Client: A proline flanked by an arginine-rich stretch marks this site on a bacterial endonuclease domain-containing protein.

The target reads: MRCDATDAERKLWTLLRARRFEGHKFRRQVPLGPYILDFYCHAARLAVELDGGQHLDAYTAVRDEGRTQALARSGIRVIRFADDLVLRKPNLVLEEIYRALTGET

The starting 70-residue minibinder reads: SRRLRRLYQAYEGEHARYVARYKALARELQRLRRAGASQGAIAAVERKLEATGGIANYFTDLIEEVEALM

How do they meet?

Consultant: Binder helix 1 lies against that proline, P31, and the target's R28, Q29 and I36. Helix 2 faces target R17, K25 and R27. All structures and binding changes here are computed predictions, not observations.

Client: Is binding enhanced by swapping E to K at position 64 of the binder?

Consultant: No, it is predicted to be diminished. E64, on helix 2, packs against target K25 and R27 and forms salt bridges with both. The mutant has no reliable pose, but lysine would probably repel those positive partners.

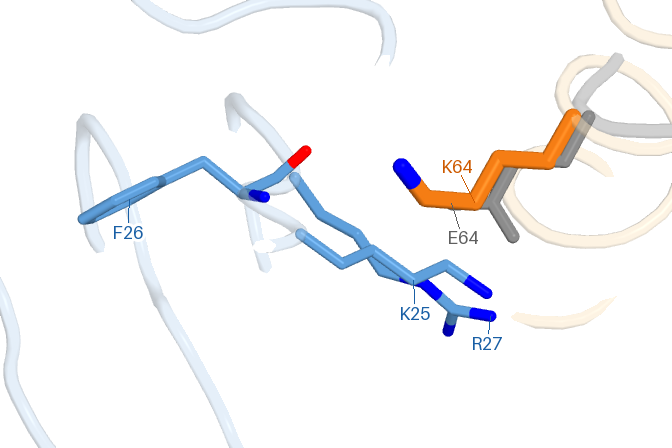
E to K at position 64, overlaid on the parent's pose, with the old side chain gray, the new one orange and target K25, F26 and R27 blue. Dashes in these pictures mark polar contacts in a single prediction; the text counts only contacts that most of the models share.

Client: Does H to N at position 15 favor or disfavor binding?

Consultant: It disfavors binding in the model. H15, on helix 1, only grazes target R28 and Q29. Where asparagine sits is uncertain, though a smaller polar side chain may offer them even less surface.

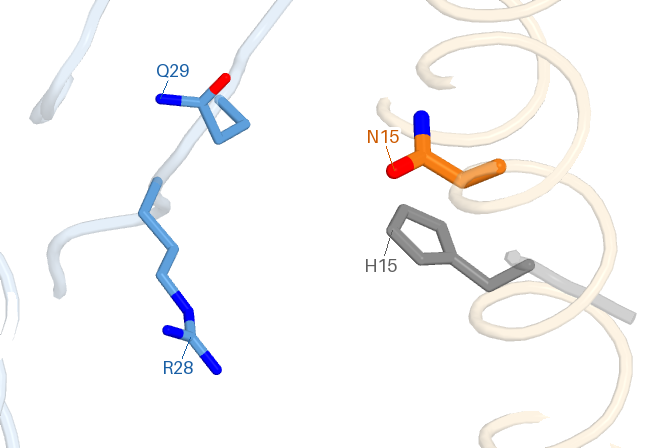
H to N at position 15, beside target R28 and Q29.

Client: Verdict on E to Y at position 67?

Consultant: Detrimental, by prediction. E67, near the end of helix 2, forms a salt bridge with target R17. The mutant cannot be placed with confidence, but neutral tyrosine has no charge to sustain that pairing.

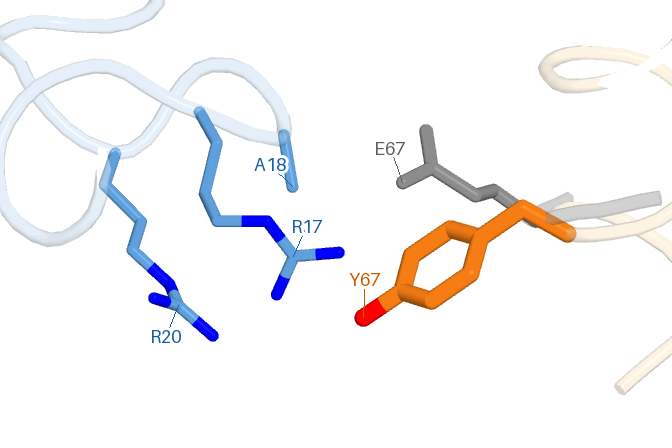
E to Y at position 67, overlaid on the parent's pose near target R17, A18 and R20.

Client: Can you tell me whether G to S at position 53 improves or worsens binding?

Consultant: It worsens predicted binding. G53, on helix 2, just brushes target P31. There may be little room for a side chain, although the mutant's arrangement is too uncertain to show that.

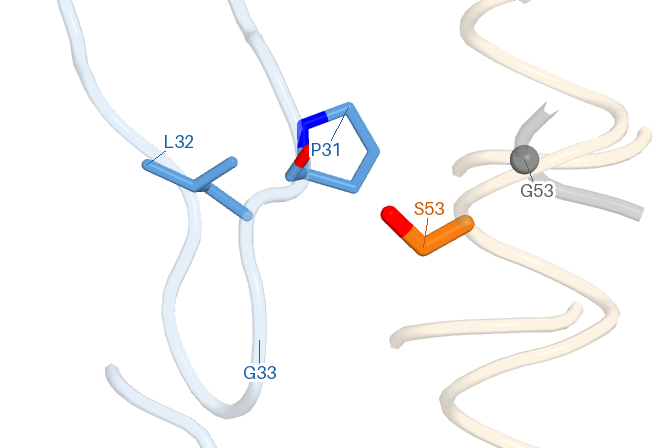
G to S at position 53, with target P31, L32 and G33.

Client: Is binding enhanced by N to T at position 57 with E to R at position 67?

Consultant: No, it is expected to fall. On helix 2, N57 skims target V30 and P31, while E67 pairs with target R17. Facing arginines could repel, but no dependable pose emerges and neither swap is isolated.

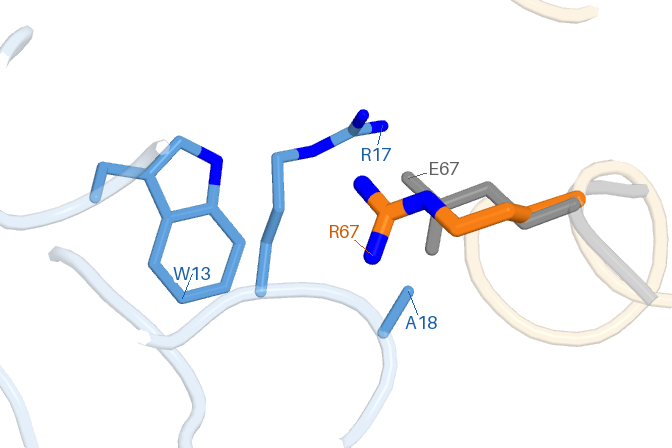
E to R at position 67, overlaid on the parent's pose near target W13, R17 and A18.

Client: Comment on Y to E at position 22.

Consultant: It disfavors binding, as modelled. Y22, on helix 1, rests on target P31 and I36 and hydrogen-bonds to the backbone of target G33. Glutamate's placement is unresolved, but a charge seems a poor substitute for a ring on this nonpolar patch.

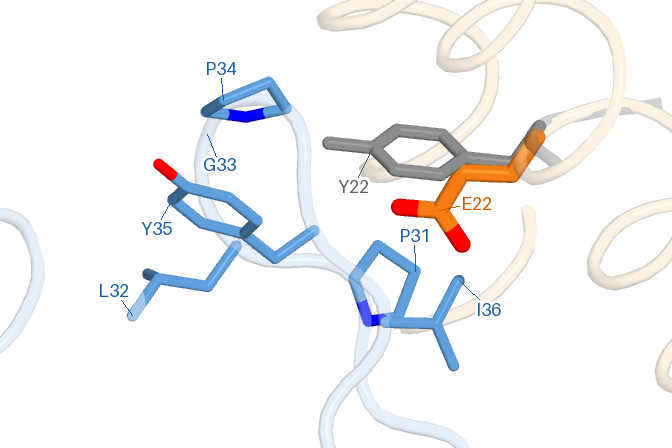
Y to E at position 22, overlaid on the parent's pose along target P31 to I36.

Client: Verdict on A to V at position 56?

Consultant: Beneficial, with a large predicted gain. On helix 2, alanine hardly reaches target P31, whereas valine packs against it, plausibly burying more of the ring with its two extra methyl groups. Binder V19 also gains contact with target I36, while binder E64 stops packing against target R27. This mutant becomes the parent.

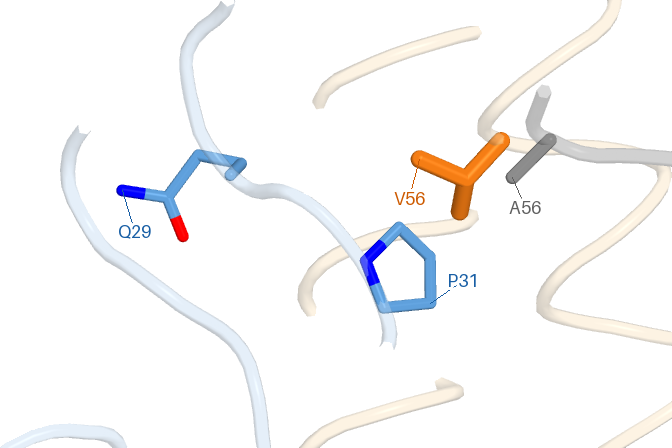
A to V at position 56, with target Q29 and P31.

Client: Does H to F at position 15 improve or worsen binding?

Consultant: It greatly improves computed binding. In this parent H15 leans on target Q29; phenylalanine covers both R28 and Q29. Its nonpolar ring probably suits the hydrocarbon stems of those polar side chains. The swap is carried forward.

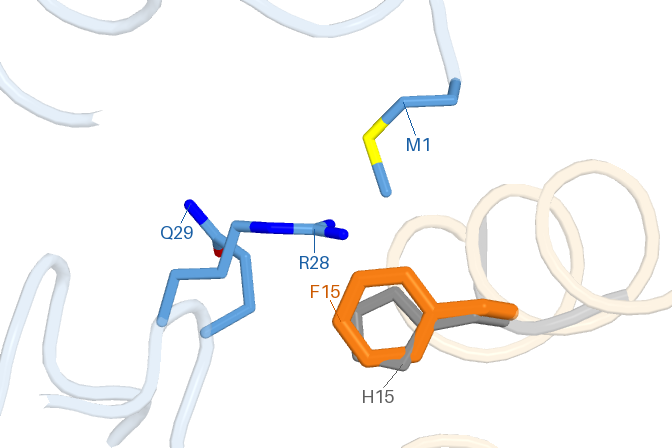
H to F at position 15, with target M1, R28 and Q29.

Client: Is binding enhanced by Y to S at position 22 plus K to A at position 23?

Consultant: No, predicted binding is sharply diminished. Both helix 1 residues contact target I36; Y22 also engages target P31 and G33, and K23 hydrogen-bonds to target Q29. Two short replacements presumably forfeit much of this, though there is no trustworthy pose.

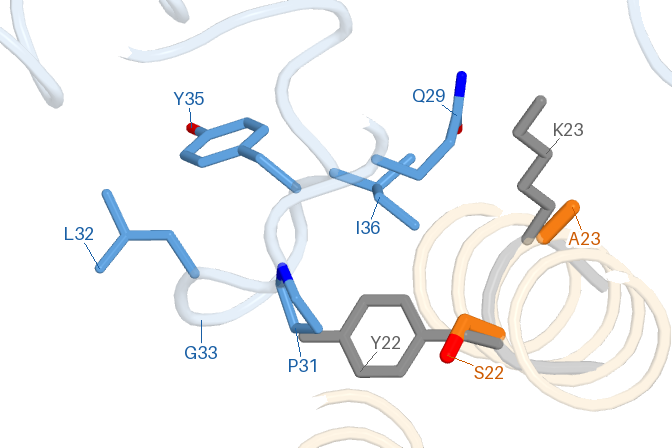
Y to S at position 22 and K to A at position 23, overlaid on the parent's pose near target Q29, P31, G33 and I36.

Client: Comment on A to G at position 20 together with A to I at position 26.

Consultant: The pair favors binding in the model, and both helix 1 swaps join the parent. Position 20 has no lasting target contact either way. A26 scarcely meets target P34, but isoleucine lies across P34, Y35 and I36. That hydrophobic coverage is a plausible explanation, though no mutant separates the swaps.

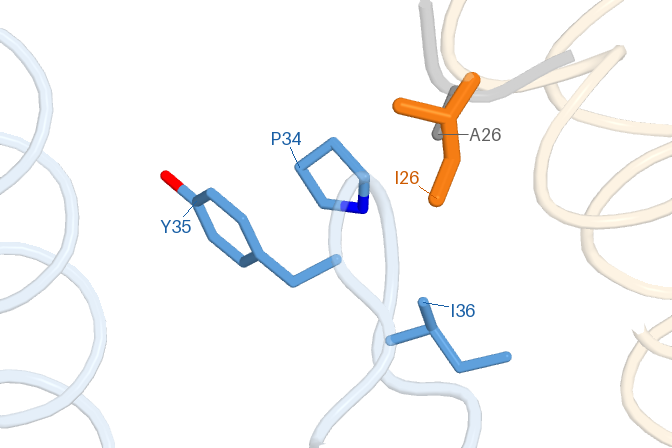
A to I at position 26, with target P34, Y35 and I36.

Client: Verdict on F to T at position 15?

Consultant: Strongly detrimental, by prediction. Threonine, apparently too short, loses the ring's hold on target R28 and Q29. Other contacts rearrange: binder K23 loses its hydrogen bond to target Q29, and binder I26 leaves target I36.

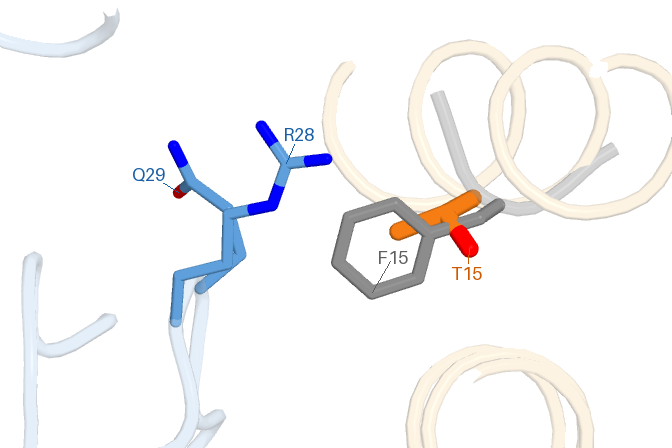
F to T at position 15, with target R28 and Q29.

Client: Can you tell me whether G to P at position 53 improves or worsens binding?

Consultant: It is expected to worsen it greatly. Proline packs against target P31, which glycine only brushes, but binder I26 loses target I36. Proline may distort helix 2; since serine also fares worse, tight space is another possibility.

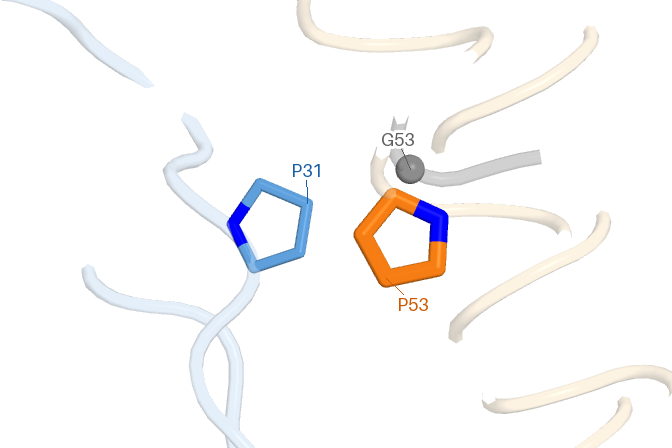
G to P at position 53, beside target P31.

Client: Is binding enhanced by E to K at position 12 with F to T at position 15?

Consultant: No, modelled binding is much diminished. Helix 1 loses both E12's salt bridge to target R28 and F15's packing against target R28 and Q29. Binder E67 picks up R28, evidently without compensating. The threonine is very costly alone, so lysine's share is unclear.

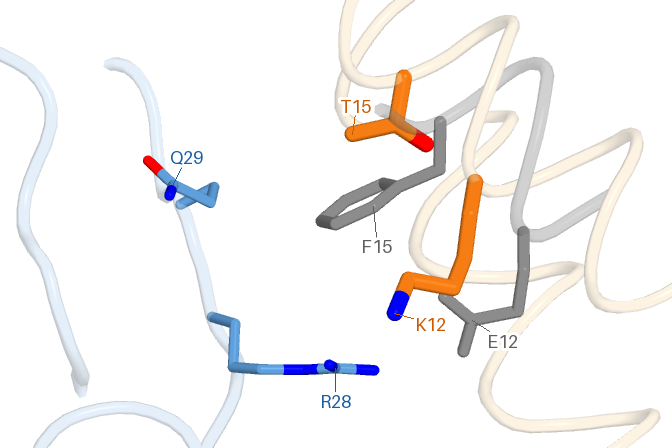
E to K at position 12 and F to T at position 15, with target R28 and Q29.

Client: Does V to K at position 19 favor or disfavor binding?

Consultant: It heavily disfavors predicted binding. Lysine keeps this helix 1 position against target Q29 and I36 and adds a hydrogen bond to Q29. Yet the pose shifts, and binder F15, K23 and I26 each lose an interaction. The long, charged chain seems to unsettle its neighbors.

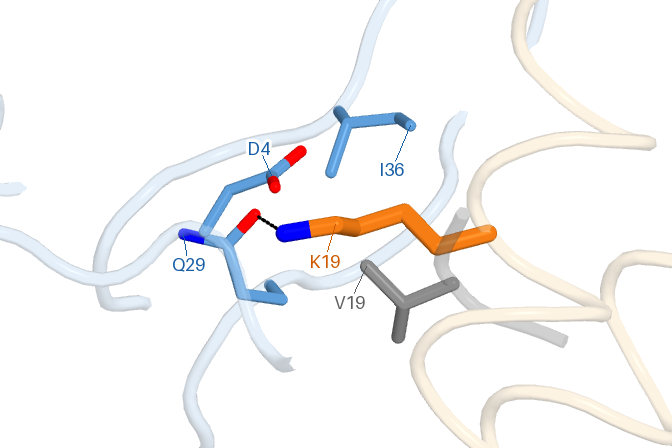
V to K at position 19, with target D4, Q29 and I36.

Client: Verdict on F to K at position 15 plus Y to V at position 22?

Consultant: Detrimental, as computed. Lysine trades ring packing for a hydrogen bond to the backbone of target R28, and brings like charges together. Valine keeps target I36 but gives up P31 and G33. Either swap could contribute.

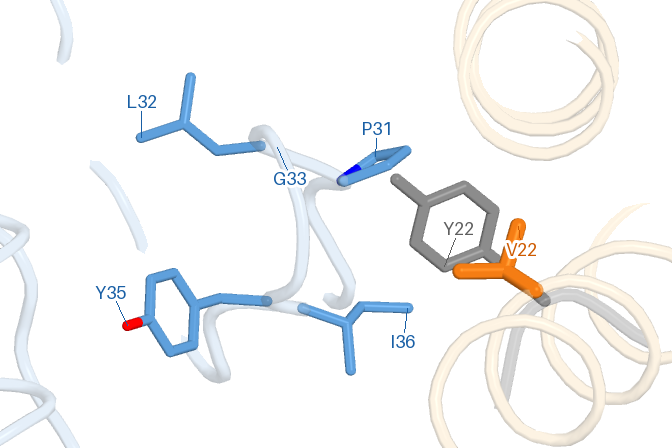
Y to V at position 22, with target P31, L32, G33, Y35 and I36.

Client: Does A to D at position 43 improve or worsen binding?

Consultant: Neither; the prediction looks neutral. This helix 2 position makes no stable target contact with either side chain, which probably explains the indifference. The parent keeps alanine.

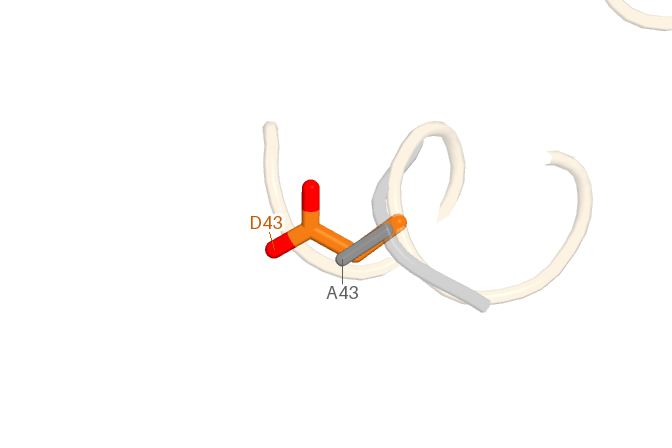
A to D at position 43, with no target residue near enough to draw.

Client: Is binding enhanced by E to R at position 12?

Consultant: No, it is diminished in the model. The salt bridge with target R28 gives way to two positive charges close together, so attraction likely turns into repulsion.

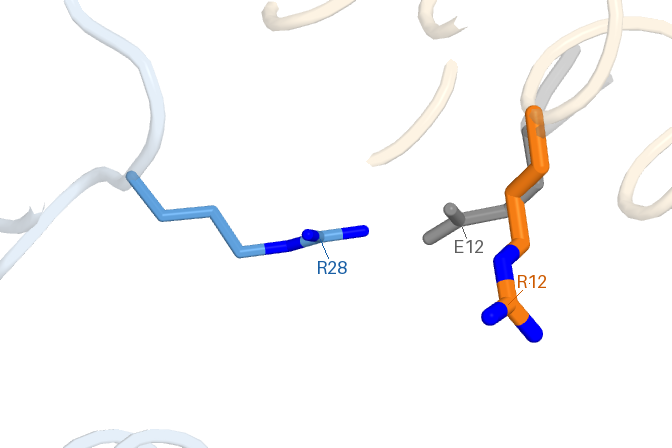
E to R at position 12, beside target R28.

Client: Comment on V to I at position 19 combined with E to Q at position 64.

Consultant: They are predicted to disfavor binding strongly. Isoleucine retains valine's contacts with target Q29 and I36, though binder K23 loses its hydrogen bond to Q29. Glutamine touches target K25, but the salt bridges to K25 and R27 vanish. Lost charge and added bulk may both matter.

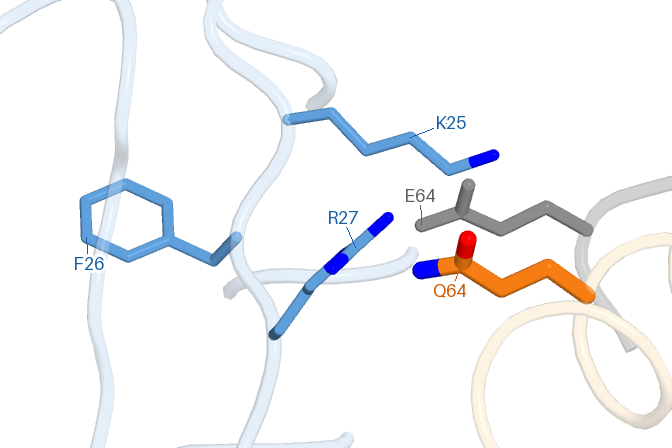
E to Q at position 64, with target K25, F26 and R27.

Client: Verdict on Y to E at position 8 with V to Q at position 19?

Consultant: Detrimental, with a large predicted loss. On helix 1, Y8's faint contact with target R17 disappears. Glutamine keeps target I36 and hydrogen-bonds to the backbone of target Q29, but binder F15 loses its packing and binder K23 its hydrogen bond. This echoes lysine at position 19, although the two swaps' effects cannot be separated.

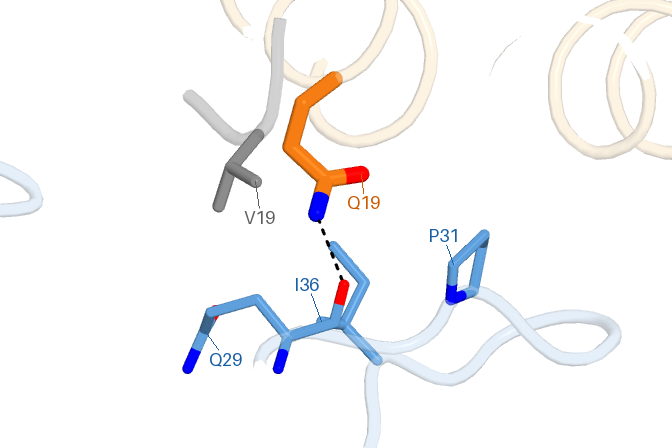
V to Q at position 19, with target Q29, P31 and I36.

Client: Which design ranks best overall?

Consultant: The one carrying F15, G20, I26 and V56. It is predicted to bind far better than the start, with a confidently modelled interface.

Its sequence is: SRRLRRLYQAYEGEFARYVGRYKALIRELQRLRRAGASQGAIAAVERKLEATGGIVNYFTDLIEEVEALM

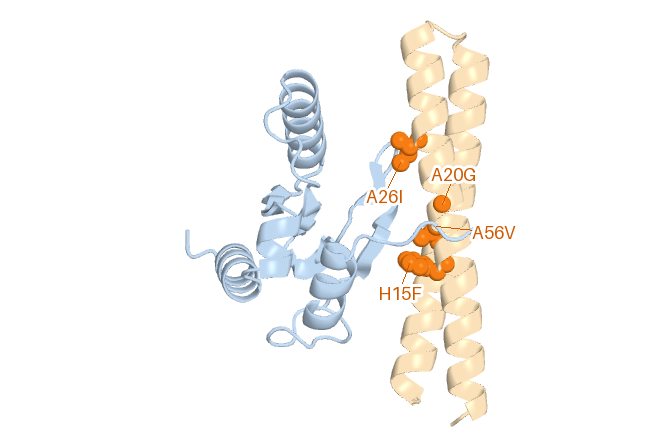
The whole final complex, with the target pale blue, the binder pale orange and side chains that differ from the start as orange spheres.

Client: So what does this target want from a binder?

Consultant: The predictions favor a snug, largely nonpolar center. That means phenylalanine at binder position 15 over target R28 and Q29, compact valine at 19 against Q29 and I36, tyrosine at 22 reaching P31, G33 and I36, and valine at 56 on P31. Isoleucine at 26 covers target P34 to I36 and lysine at 23 bonds to target Q29, though neither is varied alone.

Around that center they favor acids: binder E12 for target R28, E64 for K25 and R27, and E67 for R17. Binder T60 and D61 also meet target R27 but are untested. The predictions argue against removing or reversing the tested acidic charges, shrinking the rings at 15 and 22, putting long polar chains at 19, or replacing glycine at 53 with serine or proline.